The target is a heavy-metal-associated domain-containing protein from Bacillaceae.

Target sequence: MLTHKLSIQNIQEEDEKKIREALYDVWGVRDVELNTETGEATISYNEQSGSIQDFQQAIIDLGYEANKLEE

Starting antibody Fv, numbered sequentially along each chain: VH: QVQLVQSGAEVKKPGSSVKVSCKASGGIFILTIVSWVRQAPGQGLEYLGYIYPDYGSQNYNEKFKGRVTITADKSTSTAYMELSSLRSEDTAVYYCARFPTVVTGSPQGQFVWGQGTMVTVSS VL: DVVMTQSPLSLPVTLGQPASISCRSSQSHKYESIYFRFNWFQQRPGQSPRRLIYKLSNRDSGVPDRFSGSGSGTDFTLKISRVEAEDVGVYYCMQDFDDLPTFGQGTKLEIK

Folding the sequences together gives this model.
């Protein structure tokens, strides 16, 4: 079980559901914690089945900017 | 549209090995997980394991661990499943299936099955 | 491994009547969210399986709206509001929320 953080720009509270759904759609994701005030997402995943690039891409595909925070 | 084409039927003797191929048309192993599932005659679906070709990671059903090996060749967009020490109860149709790494309703999110490969183990 | 238990295993149904198939998992995810990765597949006689439902309740492309999925916790249900002749086959649930996907035993749907 690994954890990675993403910074997601310009999100509102009404965006939380679609952001969480997009992250949970990615193979290997186990838990998502999202702070809509800071835009920080903490993703827990199985390293054998999950990839940080897939998490980031899922958010970008929704139309948001997402940056990896320290690994 | 992704299609998975599997190698032809095989007849094997007990104790031998079989290697089934699964070729993705269009060469799209990127963003995909290739799974192997078998179905004995008149029986249900049984998951064998998977490979994530982009990262080279694999996972296997414990029932088959030590007898099954799943590999992929990205240059040919082909996955392989090898089952060793064959027994008569390994007689089944073997399917490969594509799992998307992101599950959506889009074409990239589609779940695709190969046509199946019959493997018969008999003396 | 997560064990998926289907019931019934055999389901004779009168044409045009509703049908319901249950699936129970031996383990739950740590939260009871609609985010569960849970699938239903149909296998018609002589064919490869086909996905019907993904993410609990989403119909796959080309799946008629008479098929619906629901569930919470460890209990999941596939419903067919009005069974048609083309629905004959075996139905499988599959979880992919754990490290290794697993299938239920299958439910054979027949027209009586």
């Amino acid at each position: 079980m690994l954890t990675h953080k993403l910074s997601i720009q310009n999100i509102q509270e009404e965006d939380e559901k679609k952001i969480r759904e997009a992250l949970y759609d990615v193979w290997g994701v186990r838990d998502v914690e999202l702070n809509t005030e800071t835009g920080e997402a903490t993703i827990s995943y199985n390293e054998q089945s999950g990839s940080i690039q897939d998490f980031q891409q899922a958010i970008i595909d929704l139309g948001y900017e997402a940056n990896k925070l320290e690994e | 549209q992704v299609q998975l084409v599997q190698s032809g039927a095989e007849v094997k003797k007990p104790g031998s090995s079989v290697k089934v191929s699964c070729k993705a048309s269009g060469g799209i192993f990127i963003l995909t997980i290739v799974s192997w599932v078998r179905q004995a005659p008149g029986q249900g679906l049984e998951y064998l394991g998977y490979i994530y070709p982009d990262y080279g990671s694999q996972n296997y059903n414990e029932k088959f661990k030590g007898r099954v090996t799943i590999t992929a060749d990205k240059s040919t967009s082909t996955a392989y499943m090898e089952l060793s020490s064959l027994r008569s109860e390994d007689t089944a149709v073997y399917y490969c299936a594509r799992f998307p790494t992101v599950v959506t309703g889009s074409p990239q999110g589609q779940f695709v099955w190969g046509q199946g490969t019959m493997v018969t183990v008999s003396s | 491994d997560v064990v998926m238990t289907q019931s019934p295993l055999s389901l004779p149904v009168t044409l045009g009547q509703p049908a319901s198939i249950s699936c129970r998992s031996s383990q739950s995810h740590k939260y009871e969210s609609i985010y569960f990765r849970f699938n239903w597949f149909q296998q018609r006689p002589g064919q490869s399986p086909r996905r019907l439902i993904y993410k609990l309740s989403n119909r796959d492309s080309g799946v008629p709206d008479r098929f619906s999925g629901s569930g919470s916790g460890t209990d999941f249900t596939l419903k067919i509001s009005r069974v048609e002749a083309e629905d004959v086959g075996v139905y499988y649930c599959m979880q992919d929320f754990d490290d290794l996907p697993t299938f239920g035993q299958g439910t054979k749907l027949e027209i009586k």

All structures and binding effects here are model predictions, and experiments might show otherwise.

## Mutant 1: H:Y55S

H:Y55S, in CDR-H2, leaves the prediction about level with the starting design. (H: and L: mark the antibody's heavy and light chains; target residues have no prefix.) The tyrosine rests against S51 and hydrogen-bonds to it. The serine mutant cannot be placed reliably, so its contacts offer no explanation. The starting design remains the template, the best design so far, on which the next mutant is built.

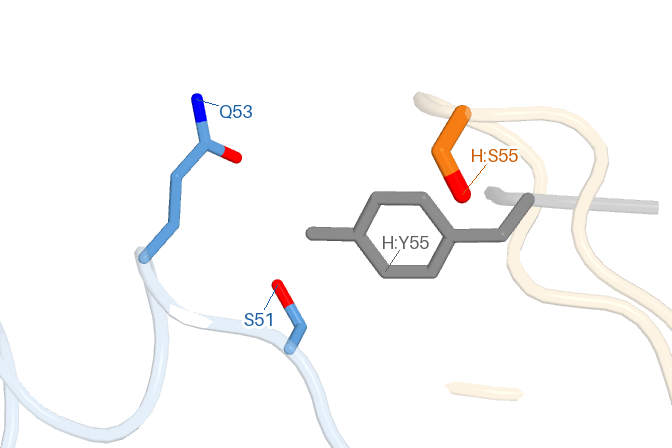
H:Y55S near S51 and Q53, with the old side chain gray, the new one orange and target residues blue. In every panel, a dashed line is a polar contact in that particular model; the text goes by what most predictions agree on, which may be fewer bonds.

## Mutant 2: H:Y55L+H:F99N

H:Y55L+H:F99N comes out far ahead in the prediction and becomes the template. Leucine exchanges the tyrosine's contacts with S51 for packing against the neighboring loop residues S49 and G50. In CDR-H3, H:F99 lies against W27, whereas asparagine finds no lasting partner.

Elsewhere, H:L31 meets Q57, H:Y52 meets S51 and H:T101 gains a hydrogen bond to D54, while H:V103 loses its backbone bond to D25. Removing two bulky rings may let the heavy-chain loops settle more favorably, but neither substitution can be credited alone.

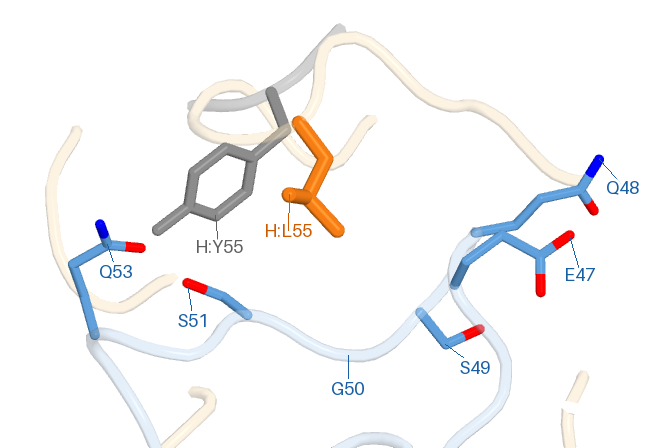
H:Y55L beside Q48, S49, G50 and S51.

## Mutant 3: H:Y52R

With H:Y52R in CDR-H2, predicted binding is essentially unchanged, and the template stays. Tyrosine contacts W27, S49 and S51 and hydrogen-bonds to D54. Arginine instead forms a salt bridge with D54 and a hydrogen bond to the S49 backbone. These polar interactions plausibly make up for the lost ring packing.

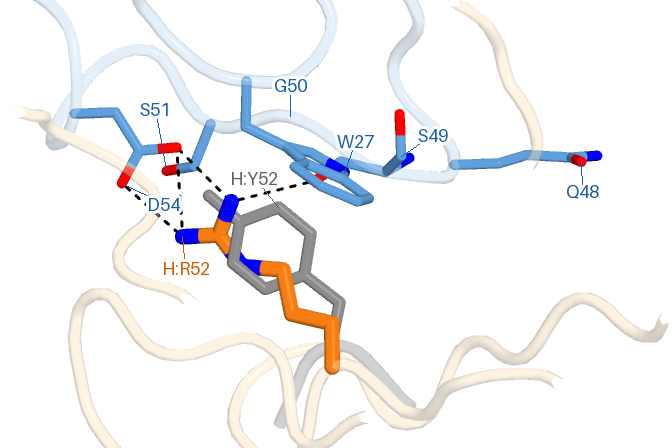
H:Y52R among W27, S49, S51 and D54.

## Mutant 4: H:L55H

The CDR-H2 substitution H:L55H is expected to hurt binding. Histidine replaces leucine's packing against S49 and G50 with a hydrogen bond to the G50 backbone. The antibody's own H:D54 gains a bond to S51, but L:F36 loses contact with Y24 and D25. Polar groups must shed water to pair up, so the new bonds may be worth less than the packing they replace.

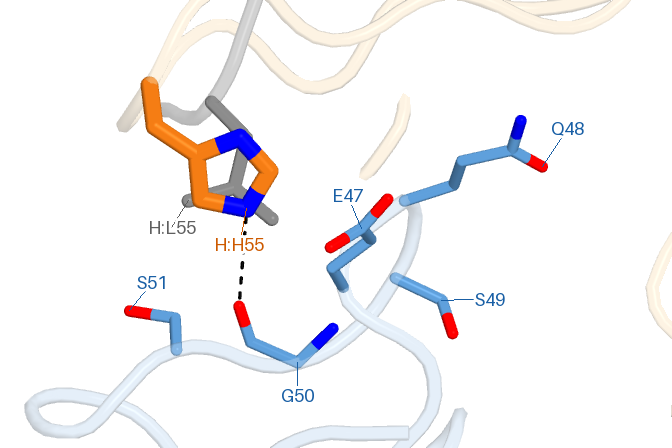
H:L55H alongside S49, G50 and S51.

## Mutant 5: H:T101V

H:T101V, in CDR-H3, comes out behind the template in the prediction. Valine resembles threonine in shape but has a methyl in place of the hydroxyl. It keeps the backbone hydrogen bond and packing with W27, yet loses both the hydrogen bond and packing with D54. H:L31 and H:Y52 also shed contacts. Although H:V103 regains its backbone bond to D25, the hydroxyl's link to D54 appears to matter more.

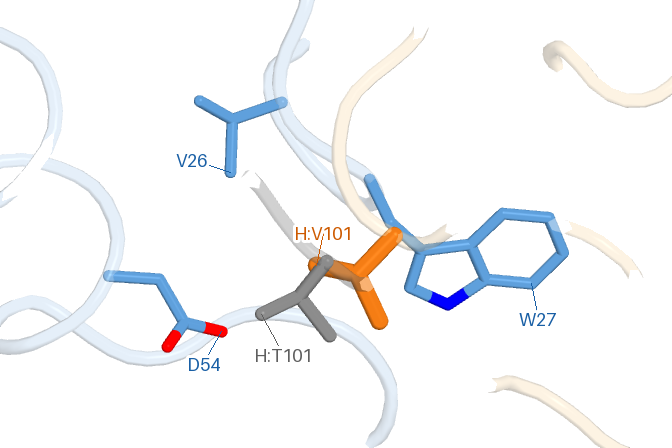
H:T101V with V26, W27 and D54.

## Mutant 6: H:Y52T+H:T101V

The prediction puts H:Y52T+H:T101V far behind. The short H:T52 only grazes W27, Q48 and S49, and H:V101 retains just its backbone bond to W27. Neither position now hydrogen-bonds to D54. The setback exceeds that of H:T101V alone, suggesting that, at least in this combination, H:52 needs the reach that tyrosine or arginine provides.

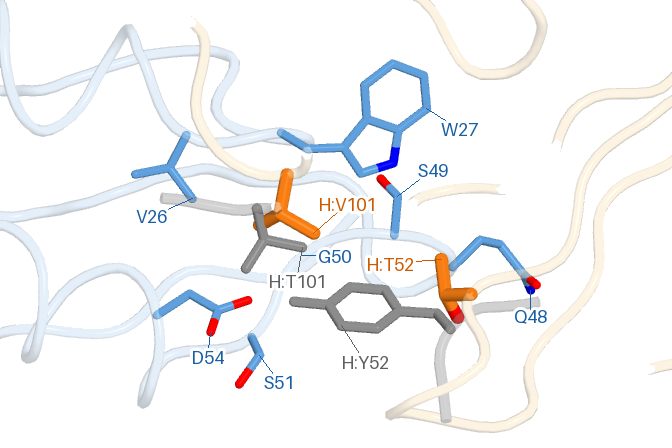
H:Y52T+H:T101V around W27, Q48, S49 and D54.

## Mutant 7: H:T104K+L:Y31D

H:T104K+L:Y31D, spanning CDR-H3 and CDR-L1, is expected to hurt greatly. Lysine touches D61, as threonine does, without forming a salt bridge. L:Y31 lies against Y24 and R30; aspartate keeps the Y24 contact, adds a hydrogen bond to it and pairs with the charge of R20, but leaves R30. Meanwhile H:Y52 loses its packing with W27 and S51. The new polar bonds may come at the price of a poorer overall fit, though each substitution's share is unknown.

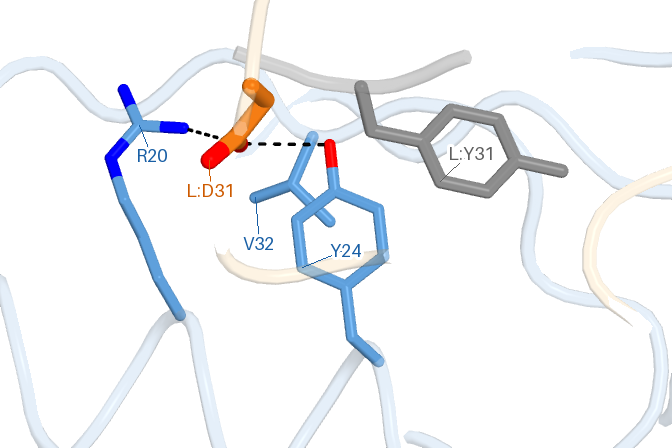
L:Y31D near R20 and Y24, with the old binder laid onto the new pose.

## Mutant 8: H:Y52W+H:L55N

Changing two CDR-H2 residues with H:Y52W+H:L55N leaves the design far behind in the prediction. In the template, these positions cover W27 and S49 through S51 and supply a hydrogen bond to D54. The mutant has no dependable modelled arrangement, so crowding by tryptophan and loss of leucine's nonpolar surface are only possible causes.

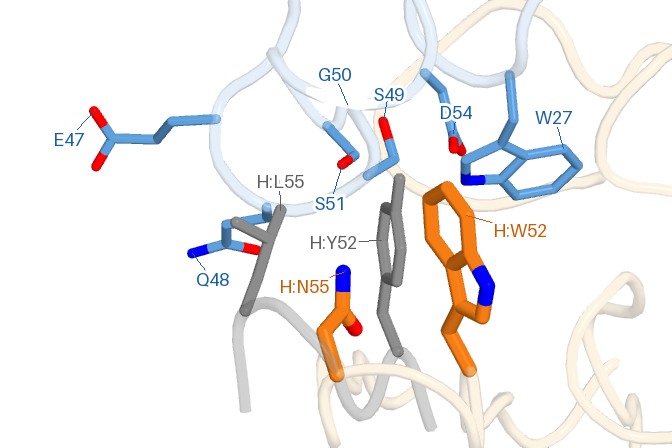
H:Y52W+H:L55N with W27, S49, G50, S51 and D54.

## Mutant 9: H:V102Y+L:F36N

H:V102Y+L:F36N is expected to hurt binding severely. In CDR-H3, valine sits against the helix residues D54 and A58; the larger tyrosine touches V26 and A58 instead. In CDR-L1, asparagine only brushes Y24 and D25, where phenylalanine packs. Contacts from H:L31 to Q57 and H:T104 to D61 also disappear. This would fit a bulky ring disturbing the approach to the helix, but the two substitutions are not tested separately.

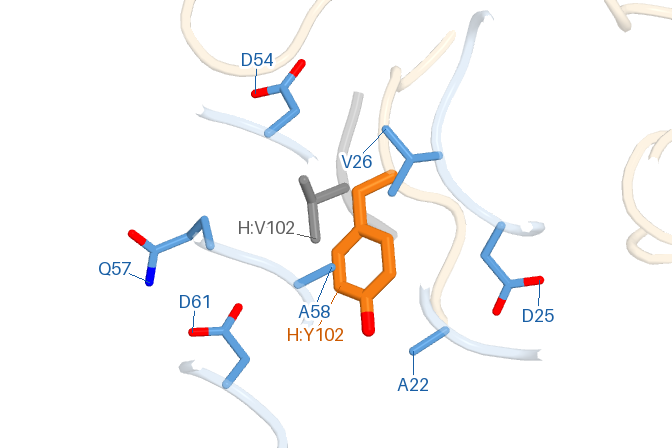
H:V102Y among V26, D54, Q57, A58 and D61.

## Mutant 10: H:V103P

H:V103P, in CDR-H3, is expected neither to help nor to hurt, and is not carried forward. Proline rests against D25, which valine scarcely reaches, while H:T104 loses contact with D61. The loop seems to tolerate the rigid ring, with one contact offsetting the other.

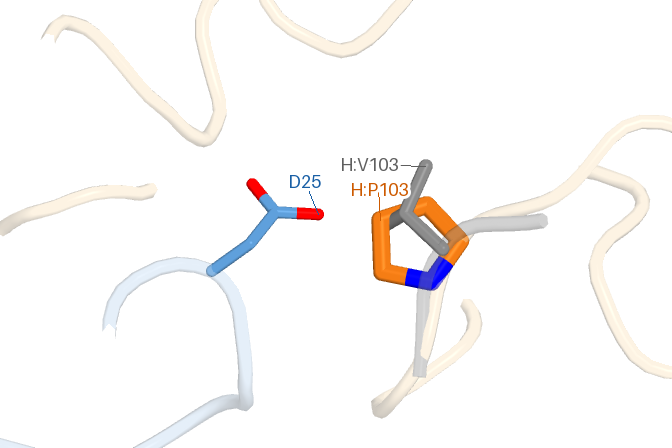
H:V103P next to D25.

## Mutant 11: L:D96W

In CDR-L3, L:D96W comes out far behind in the prediction. Both aspartate and tryptophan lie against W27, but their surroundings differ: H:N99 gains contact with W27, H:Y52 loses it, and L:F36 leaves D25. The large indole may rearrange an already well-filled site, although the contacts alone do not explain so large a setback.

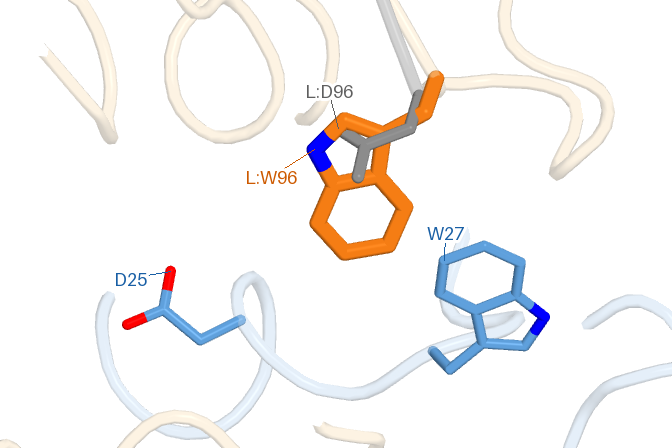
L:D96W near D25 and W27, with the old binder superimposed on the new pose.

## Mutant 12: H:I33V+L:R37K

H:I33V+L:R37K, in CDR-H1 and CDR-L1, is expected to hurt substantially. Valine preserves isoleucine's contact with W27. Arginine hydrogen-bonds to the D25 backbone and lies against D25 and W27, whereas lysine bonds to the backbones of Y24 and V26 and loses that packing. Equal charge may be no substitute for arginine's flat guanidinium group, though shortening H:I33 could also contribute.

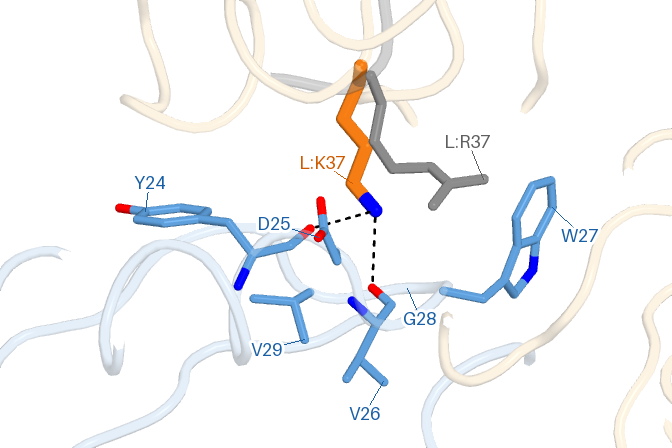
L:R37K beside Y24, D25, V26 and W27, with the old binder overlaid on the new pose.

## Mutant 13: L:F36H

L:F36H, in CDR-L1, is expected to help, and it joins the template. Phenylalanine packs against Y24 and D25, while histidine makes only glancing contact with D25, so the contacts do not readily explain the gain. A ring that is polar may better suit the neighborhood of a carboxylate.

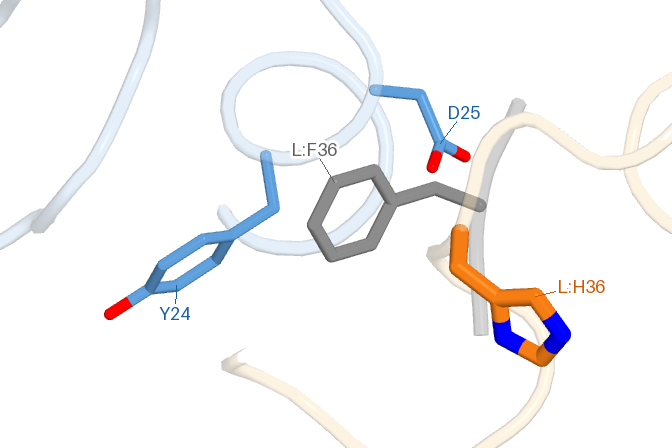
L:F36H beside Y24 and D25.

## Mutant 14: L:D99E

The CDR-L3 substitution L:D99E comes out ahead in the prediction and is carried forward. Aspartate forms a salt bridge with R30 and a hydrogen bond with N46; the longer glutamate gives up both and merely skims R30. Its neighbor L:D98, however, gains packing against W27 and G28. In CDR-L1, L:S33 replaces L:Y31 against Y24, and L:I34 leaves E21. The benefit probably comes from repositioning nearby residues.

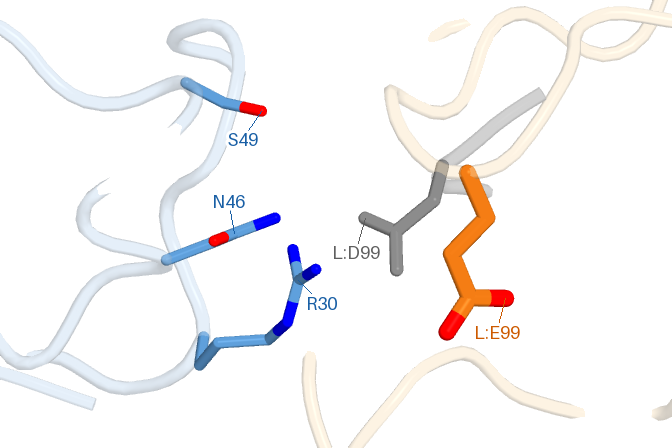
L:D99E with R30, N46 and S49.

## Mutant 15: H:V102R

In the prediction, H:V102R falls far behind the template. This CDR-H3 valine now nestles among V26, D54, Q57 and A58. Arginine adds a salt bridge to D61 but loses the D54 contact, while H:T104 leaves D61 and L:R37 loses its packing against D25. As with the tyrosine-containing double mutant, the result suggests that this position suits a compact side chain.

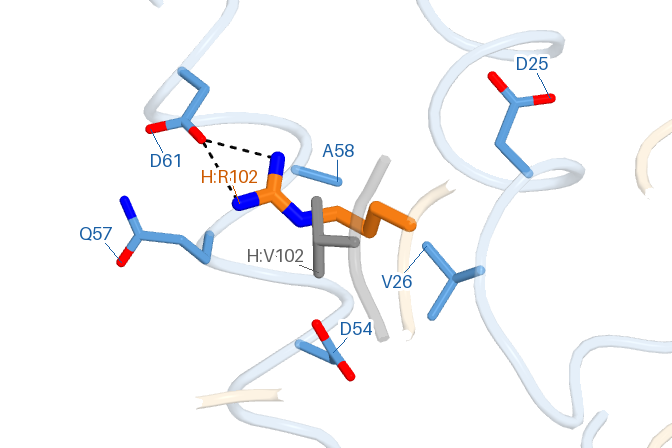
H:V102R among V26, D54, Q57, A58 and D61.

## The resulting design

The best design overall carries H:Y55L+H:F99N+L:F36H+L:D99E. It comes out far ahead of the start in the prediction, with a confidently modelled interface.

Final sequence: VH: QVQLVQSGAEVKKPGSSVKVSCKASGGIFILTIVSWVRQAPGQGLEYLGYIYPDLGSQNYNEKFKGRVTITADKSTSTAYMELSSLRSEDTAVYYCARNPTVVTGSPQGQFVWGQGTMVTVSS VL: DVVMTQSPLSLPVTLGQPASISCRSSQSHKYESIYHRFNWFQQRPGQSPRRLIYKLSNRDSGVPDRFSGSGSGTDFTLKISRVEAEDVGVYYCMQDFDELPTFGQGTKLEIK

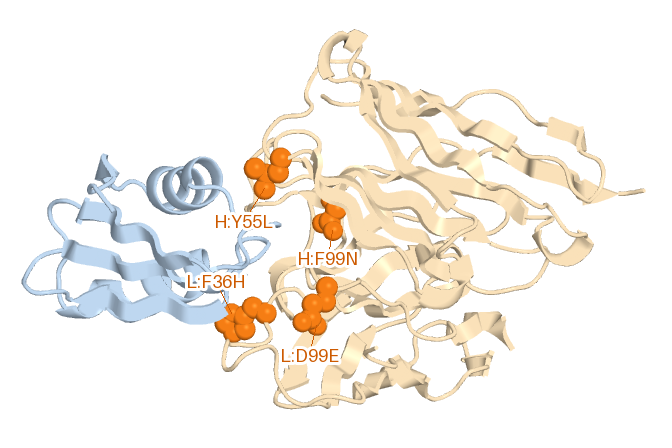
The whole final complex, with the target pale blue, the binder pale orange and side chains that differ from the start as orange spheres.

## What the target asks of a binder

The predictions favor a binder that surrounds W27, here with H:I33, H:Y50, H:Y52, H:T101, L:D98 and L:P101. They also favor hydrogen-bond donors for D54: threonine at H:101 and a long side chain, tyrosine or arginine, at H:52. Compact valine suits H:102 against the helix, and leucine suits H:55 beside S49, in combination with asparagine at H:99.

On the light chain, the favored partners for D25 are polar or positive. In the final model, L:H36 hydrogen-bonds to it, L:R37 holds its backbone and L:K55 supplies a salt bridge. With glutamate at L:99, the acidic L:D98 takes over the bonds to R30 and N46.

The predictions argue against bulky residues at H:102 or L:96, histidine at H:55 and removal of the H:101 hydroxyl. Evidence from a double mutant also counsels caution in replacing L:R37. Throughout, an added salt bridge or hydrogen bond brings no assured gain in predicted binding when existing packing is lost along the way.